Reshaping a minibinder against a cupin protein

The target is a cupin domain-containing protein from Gammaproteobacteria: MTGMGREYWFEEGCWITELSNSDVDPALSVARARVPAGGTTRWHRLHGVVERYLVLEGRGMAEIGDSGPRELIPGDTLLIPAGVAQRIHNPGTDDLVFLALCTLRFTSDCYEDIEPS

The starting design is a 90-residue minibinder: DSEDEAALAAIFIDIILNILRHIVRNRRGEDADDGNGIVIDDEFFDALDAGDGSLADYLRRKLGDKYSAEQWASGLRILRRLVRIVKDLL

This is the structural model for those sequences.
């Protein structure tokens, strides 16, 4: 059930470990995201997919839509509505680690990079 | 089919994240929870299956009158899976 894949660098700017993401469960995917110290993911949005974070380690500064930064610490959760711009910054000296839960499951087709040139 | 399952998953995920928040905070010793001493492990799921009353009734009261027994069972399987994933990571 928790057949972890190898950790890989995803284009948004973080390391991803897929914990559960397959056609057998199209309704939900779960990934472990790791943002290195000082890192910031690119601005992006997920079409038709609601994403939720649960912070496990470290600190994050998340920006959703046109909101100002919101601090997240371990145990904090965040909901990102489908199609809404998002990014997260790790202001700390340790890794920021969180779960990303997507409903429907994440596939590359939903991902749009919107970082300004 | 997929849209119905996604809606059900979203509802259970909000409840599950609230439970997982407690697990994460309790492992760090940061939350002296006063009445929500829910321990999410195999015993928790056993209590749910045994019809213990306190936790199972809470979850069923919150969700059960809008969903079939099969949908409810599916939501509990999602809960078990996510709790296991989080415990393996912590």
């Amino acid at each position: 059930m928790t057949g972890m894949g190898r950790e890989y660098w995803f284009e948004e700017g973080c390391w991803i470990t897929e914990l559960s993401n397959s056609d057998v469960d199209p309704a939900l995917s779960v990934a472990r995201a790791r943002v290195p110290a000082g890192g910031t993911t690119r601005w992006h949005r997920l079409h038709g997919v609601v994403e939720r974070y649960l912070v496990l380690e470290g600190r994050g500064m998340a920006e959703i839509g046109d909101s100002g930064p919101r601090e997240l610490i371990p145990g904090d959760t965040l909901l990102i509505p489908a199609g809404v711009a998002q990014r997260i910054h790790n202001p700390g000296t340790d890794d920021l680690v969180f779960l990303a839960l997507c409903t429907l499951r994440f596939t590359s087709d939903c991902y749009e990079d919107i970082e300004p040139s | 089919d997929s849209e119905d399952e996604a809606a059900l998953a979203a509802i259970f995920i909000d409840i599950i994240l609230n439970i997982l928040r407690h697990i994460v905070r309790n492992r760090r010793g940061e939350d002296a929870d006063d009445g929500n001493g829910i321990v999410i492990d195999d015993e928790f799921f056993d209590a749910l299956d045994a019809g213990d009353g306190s936790l199972a009734d809470y979850l069923r009261r919150k969700l059960g009158d809008k969903y079939s027994a099969e949908q409810w069972a599916s939501g509990l399987r999602i809960l078990r899976r996510l709790v296991r994933i989080v415990k393996d990571l912590l």

The site is a set of target strands carrying hydrophobic side chains, including Leu19, Val30, Leu54 and Leu101, with loops and charged residues around them. The binder meets it with two helices. Helix 1 lays Ile13, Leu17, Leu20 and Val24 across the surface, while its Asp14 and Arg25 form salt bridges with target Arg52 and Asp76. Helix 4 contributes Leu82, Ile85 and Leu89, and its Arg81 pairs with target Asp25.

All structures and outcomes here come from computation, and none from measurement. Each round makes one or more swaps in the working design, meaning the best one so far.

Problem: What do I13M, V24I, R25Y and R81L do together? Binder Ile13 rests against target Leu28 and Arg52, and Val24 against Pro74 and Gly75, while both arginines hold salt bridges.

Solution: The set is predicted to strengthen binding and becomes the working design. Met13 keeps target Arg52, Ile24 reaches Leu54, Tyr25 lies on Gly75 and hydrogen-bonds to the Pro74 backbone, and Leu81 meets Ser20. Binder Arg77 takes over the bridge to Asp25, while Ala6 and Ile78 gain target Thr103 and Leu28. Trading charges for hydrophobic surface plausibly suits this site, though no single swap can take the credit.

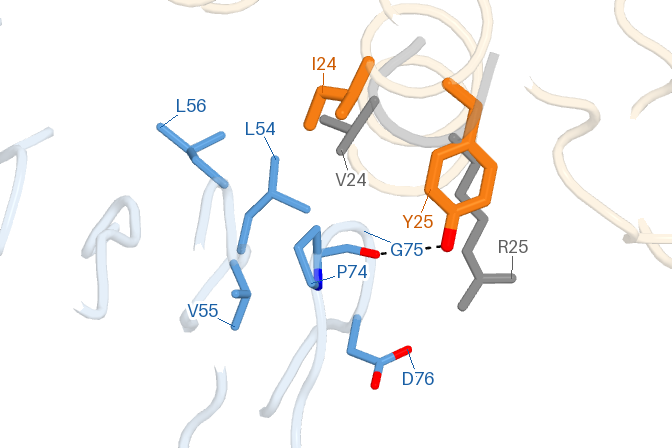
V24I and R25Y near target Leu54, Pro74, Gly75 and Asp76, with old side chains in gray, new ones in orange and target residues in blue. Dashes in these pictures mark polar contacts in a single prediction; the description keeps to bonds found in a majority of the models.

Problem: Binder Arg77 now pairs with target Asp25. What happens with R77S?

Solution: The prediction hardly moves, and the working design keeps arginine. Serine makes no lasting contact, while binder Leu89 picks up target Arg32. The bridge appears dispensable, perhaps because water solvates these charges about as well as they satisfy each other.

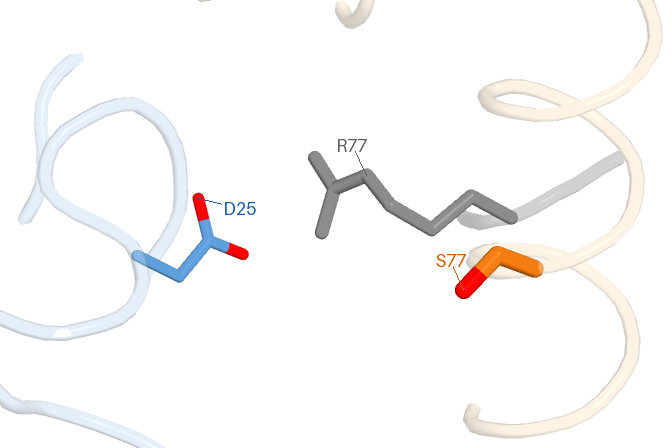
R77S beside target Asp25.

Problem: How does the binder fare with A10D, R21K, I24V and D65A? Its Ala10 grazes target Arg52, Arg21 lies on Gly75 and Ile24 on Leu54. Asp65 sits in a binder loop, off the interface.

Solution: It comes out level in the prediction, so nothing is kept. Asp10 gains a salt bridge with target Arg52 and a hydrogen bond to Thr103, Lys21 stays on Gly75, and Val24 returns to Pro74 and Gly75. The new polar contacts may only repay the cost of shedding water, or the swaps may offset one another.

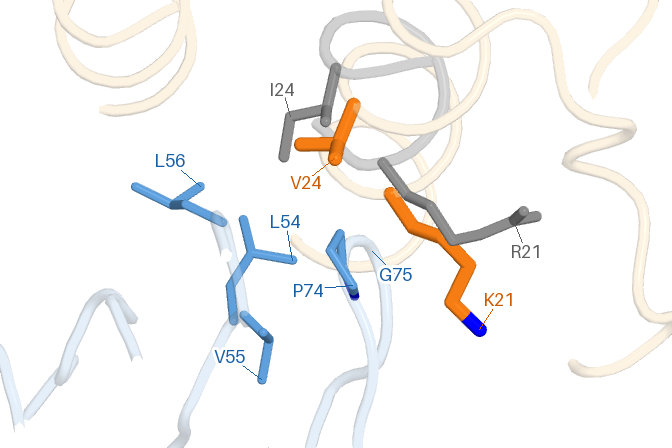
I24V and R21K near target Leu54, Pro74 and Gly75.

Problem: What about A10Y, I78M, L82M and I85F? Binder Ala10 brushes target Arg52. On helix 4, Ile78 touches target Leu28, Leu82 sits on Val30 and Leu101, and Ile85 covers Leu19 and Val30.

Solution: This round is predicted to weaken binding greatly and is dropped. The binder can no longer be placed reliably, so there are no new contacts to read. Larger or differently shaped side chains may crowd a close-fitting surface, but the blame cannot be divided.

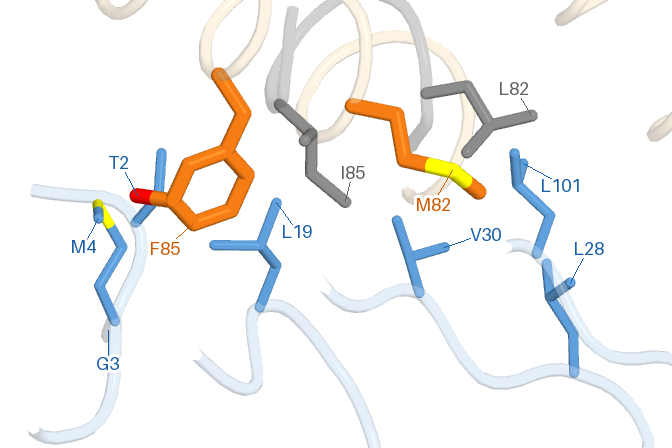
I85F and L82M near target Leu19, Val30 and Leu101.

Problem: Binder Arg28, toward the end of helix 1, leans on target Pro74. Does R28Q matter?

Solution: It is predicted to be harmless, but offers no gain and is left behind. Gln28 has no stable partner, Ile24 loses target Leu54, and Tyr25 finds a hydrogen bond to the backbone of target Val55. The arginine's contact seems to be a minor one.

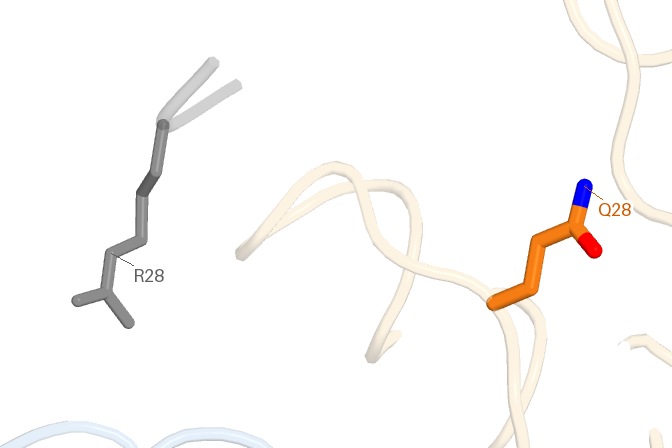
R28Q, with the old binder laid onto the new pose and no target residue close enough to draw.

Problem: What does L82F do alone, where binder Leu82 sits against target Val30 and Leu101?

Solution: It is expected to reduce affinity sharply, and leucine stays. No dependable bound arrangement emerges. Phenylalanine is also hydrophobic, so the likely trouble is shape: a broad, rigid ring may keep helix 4 from settling onto the strands.

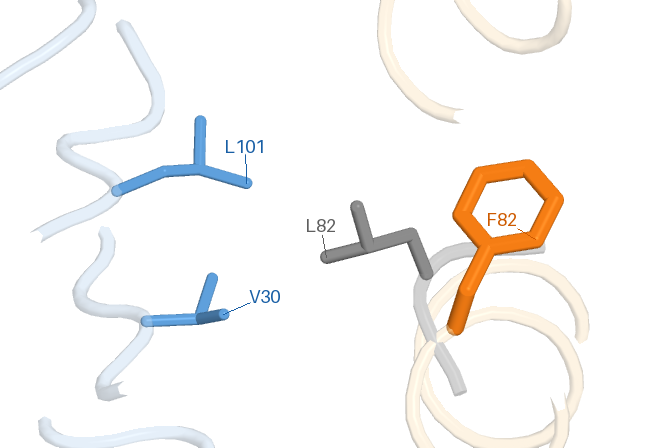
L82F beside target Val30 and Leu101.

Problem: One position earlier, binder Leu81 touches target Ser20. How does L81F fare?

Solution: Predicted binding is about the same, and the swap is not adopted. The ring reaches target Ser20 and Val30, while binder Ile85 loses Val30. Position 81 apparently has more room than its neighbor, but filling it seems only to shift a contact from one residue to another.

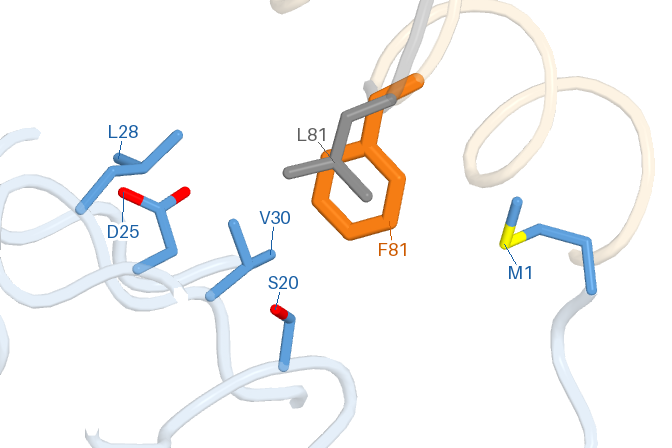
L81F near target Ser20, Asp25, Leu28 and Val30.

Problem: What follows from E5Y and R21Q? Binder Glu5 just reaches target Ala27, and Arg21 lies along Gly75.

Solution: The pair comes out behind in the prediction and is discarded. Tyr5 settles on target Ala27, and Gln21 keeps Gly75 and adds a hydrogen bond to its backbone, but binder Ala6 loses target Thr103. Helix 1 may shift unfavorably, although the contacts do not clearly explain the decline.

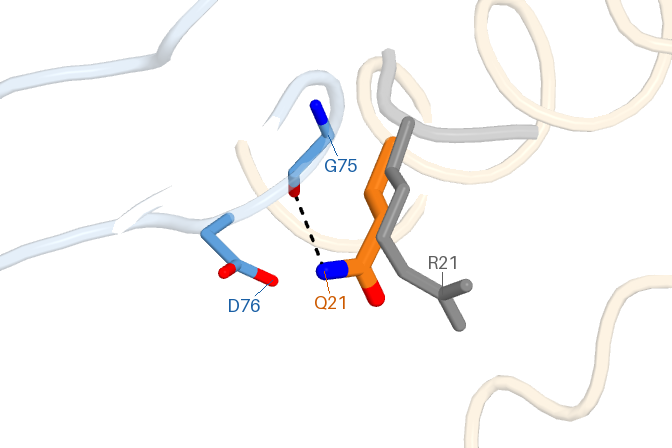
R21Q near target Gly75 and Asp76.

Problem: What is the effect of L63M, D65G, Q71E and I78V? Of these binder residues, only Ile78 touches the target, at Leu28.

Solution: No real change in affinity is expected, and the working design stands. Val78 still meets target Leu28, binder Ala6 gains Ala27, and the other swapped residues stay off the interface. A smaller branched side chain seems sufficient at position 78.

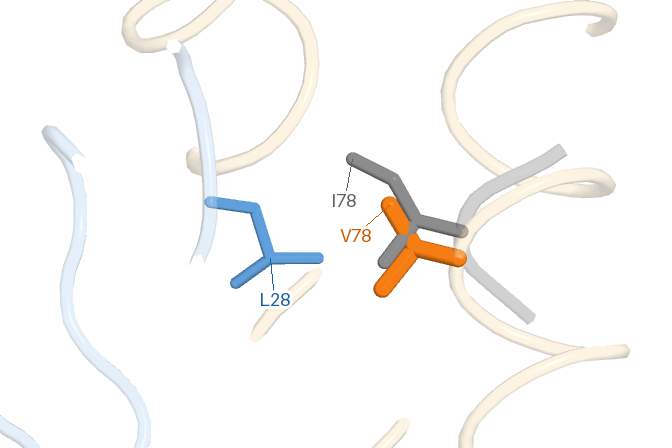
I78V beside target Leu28.

Problem: Binder Met13 lies against target Arg52, and Arg21 against Gly75. What happens with M13Q and R21Y?

Solution: Together they are predicted to be very harmful, and neither is kept. The complex is too uncertain to show contacts. Glutamine may be too polar to replace methionine's packing, or tyrosine may fit poorly against the target backbone; this round cannot separate the two.

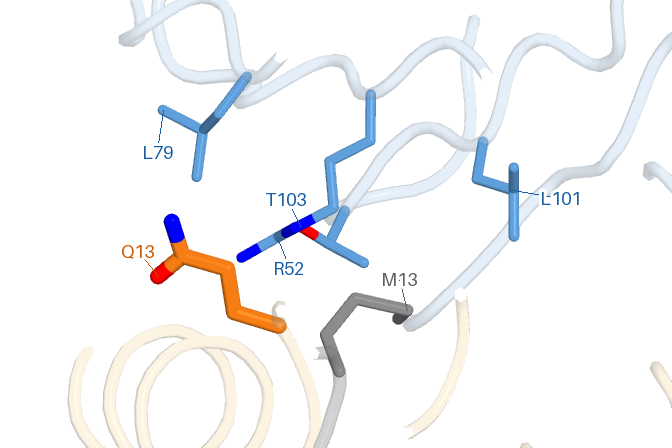
M13Q near target Arg52, Leu79, Leu101 and Thr103.

Problem: What if R77W replaces the binder arginine that bridges to target Asp25?

Solution: The design falls far behind in the prediction, so arginine remains. Trp77 rests against Asp25 without a salt bridge. Serine also gives up that bridge at no apparent cost, which points to the bulky ring beside a charged loop residue as the likelier problem.

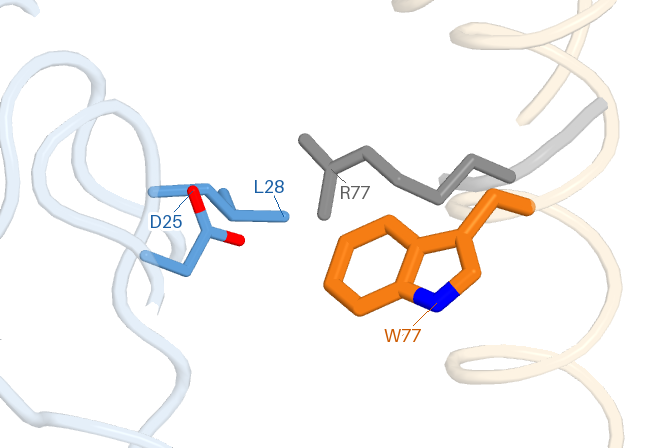
R77W near target Asp25 and Leu28.

Problem: How do R21S and L82D play out? Binder Arg21 contacts target Gly75, and Leu82 contacts Val30 and Leu101.

Solution: They are expected to hurt badly and are set aside. The binder finds no convincing position on the target. Burying aspartate's charge against hydrophobic side chains is the natural suspect, though shortening residue 21 may contribute.

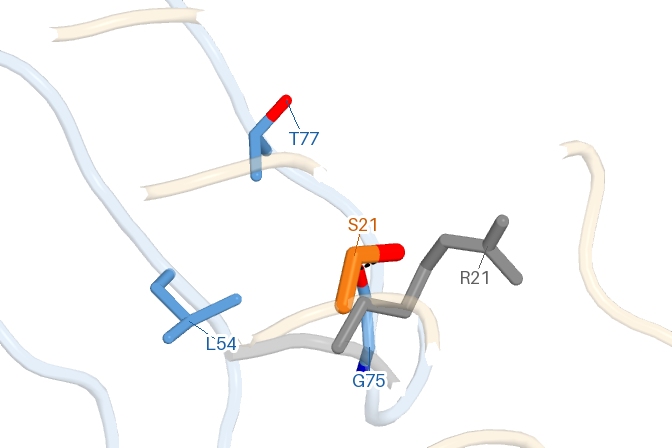
R21S near target Leu54, Gly75 and Thr77.

Problem: Binder Ala9, on helix 1, makes no consistent contact with the target. What does A9I do?

Solution: This swap is expected to enhance affinity, and it joins the working design. Ile9 lightly brushes target Ala27, Leu28 and Thr103, and binder Glu3 replaces Ala6 against target Leu104. Isoleucine may fill space that alanine leaves open at the rim, though such light contacts make that a tentative explanation.

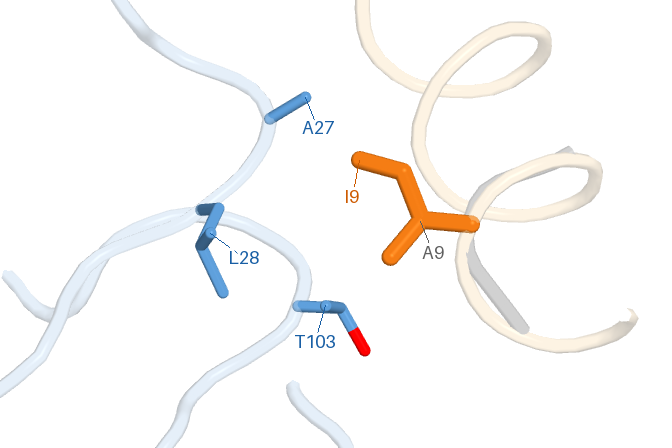
A9I near target Ala27, Leu28 and Thr103.

Problem: What comes of M13D and L17M? Binder Met13 rests on target Arg52, and Leu17 on Thr77 and Leu101.

Solution: The pair is predicted to weaken binding and is not carried forward. Asp13 forms a salt bridge with target Arg52, while Met17 touches Arg52 and Thr77 but not Leu101. Binder Phe12 gains target Leu28 and Arg52, yet the start of helix 1 lets go of Pro26, Ala27 and Leu104. The new bridge may not compensate for the lost packing.

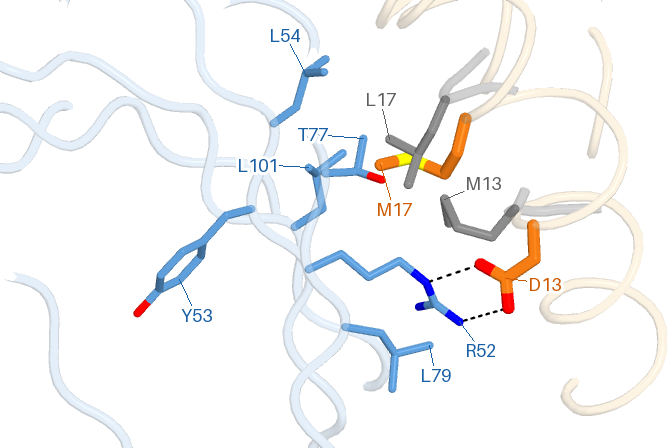
L17M and M13D near target Arg52, Leu54, Thr77 and Leu101.

Problem: Does D1S change anything? Asp1, at the binder's tip, has no regular partner on the target.

Solution: The swap is predicted to be neutral, and Asp1 stays. Serine makes no lasting contact either, which probably explains the indifference.

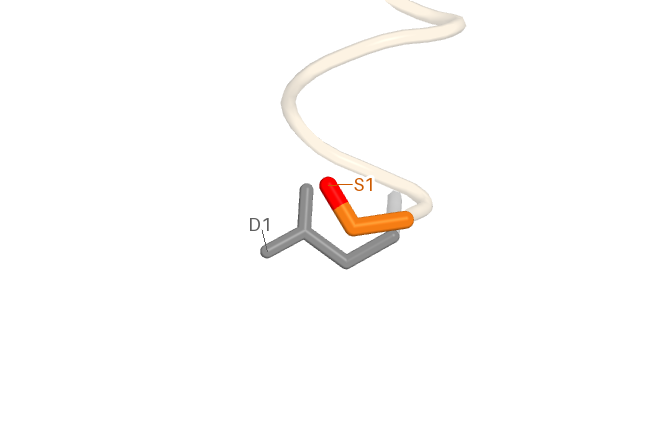
D1S, with no target residue close enough to draw.

Problem: What about A6I with R77L? Binder Ala6 sits against target Thr103, and Arg77 pairs with Asp25.

Solution: A large loss of affinity is predicted, and both swaps are dropped. The modelled binder has no reliable placement. Isoleucine may be too big for the space by target Thr103, or leucine may suit the Asp25 loop as poorly as tryptophan seems to.

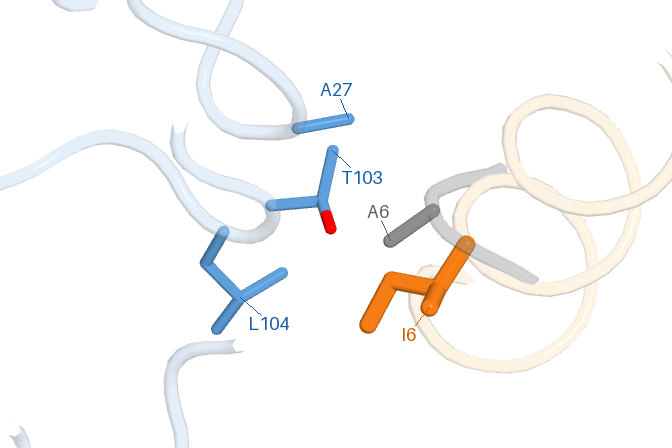
A6I near target Ala27, Thr103 and Leu104.

Problem: How do I78V and R84T fare on helix 4? Binder Ile78 touches target Leu28, while Arg84 has no persistent contact.

Solution: The pair comes out ahead in the prediction and enters the working design. Val78 keeps target Leu28 and Thr84 has no stable partner, so the contacts do not explain the gain. I78V also appears in an earlier, neutral round, which hints at a role for R84T or the combination without isolating it.

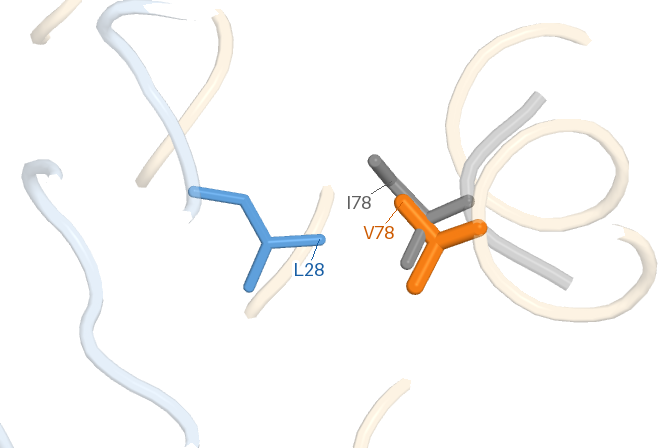
I78V next to target Leu28.

Problem: Ser68 lies in a binder loop, clear of the target. What does S68T bring?

Solution: It is expected neither to help nor to hurt, so serine is retained. Threonine also stays off the interface, where an extra methyl group presumably matters little.

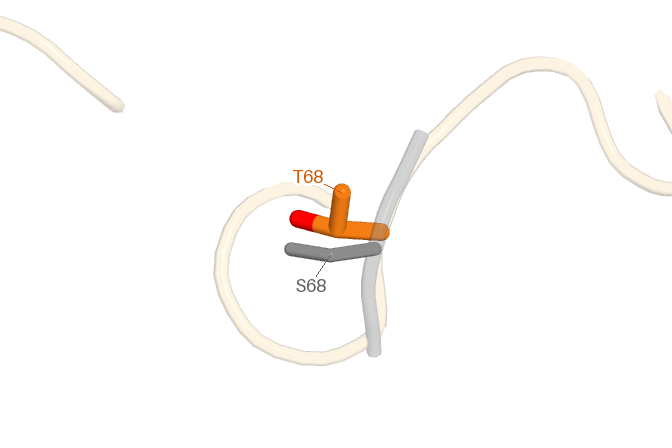
S68T, with no target residue near enough to show.

Problem: What happens with E3R and D88E? Binder Glu3 leans on target Leu104, and Asp88 grazes Thr2.

Solution: The prediction is essentially unchanged, and neither swap is taken up. Arg3 still touches target Leu104, and Glu88 has no steady partner. Since the contact survives a charge reversal, it probably relies on the side chain's carbon stem.

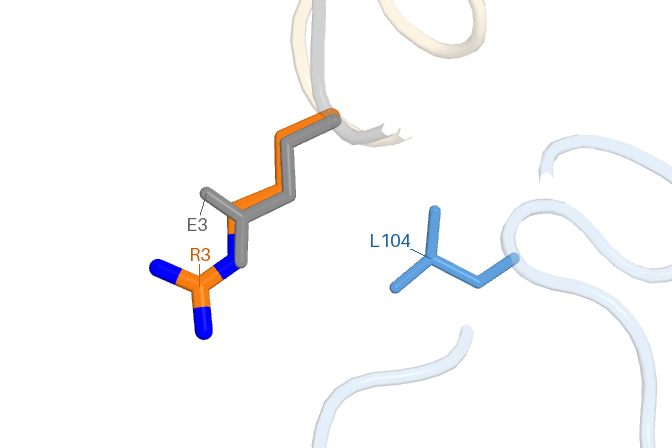
E3R beside target Leu104.

The best design overall carries A9I, I13M, V24I, R25Y, I78V, R81L and R84T. It comes out far ahead of the start in the prediction, with a confidently modelled interface: DSEDEAALIAIFMDIILNILRHIIYNRRGEDADDGNGIVIDDEFFDALDAGDGSLADYLRRKLGDKYSAEQWASGLRVLRLLVTIVKDLL

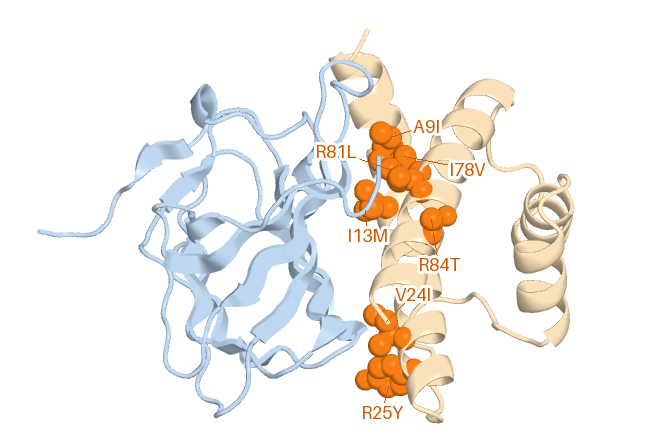
The whole final complex, with the target in pale blue, the binder in pale orange and side chains that differ from the start as orange spheres.

For this target, the predictions favor two helices presenting medium-sized hydrophobic side chains. On binder helix 1, Met13 lies against target Arg52, Leu17 against Thr77, Leu20 against Leu54, and Ile24 against Leu54, Leu56, Pro74 and Gly75, with Arg21 also on Gly75. On helix 4, Val78 meets target Leu28, Leu82 meets Val30 and Leu101, Ile85 covers Thr2, Leu19, Val30 and Leu99, and Leu89 reaches Arg32 and Leu56. At the rim, isoleucine is preferred to alanine at binder position 9, the only predicted gain traced to a single swap.

Salt bridges seem to matter less: designs that add one to target Arg52 do not come out ahead, and the one to Asp25 can go when serine takes binder position 77. Binder positions 3, 28 and 81 tolerate the alternatives tried. The clearest things to avoid are phenylalanine at 82 and tryptophan at 77. Combined swaps also cast doubt on a charge at 82, a polar residue at 13 and extra bulk at 6. Above all, the predictions favor hydrophobic side chains sized to the space the target offers.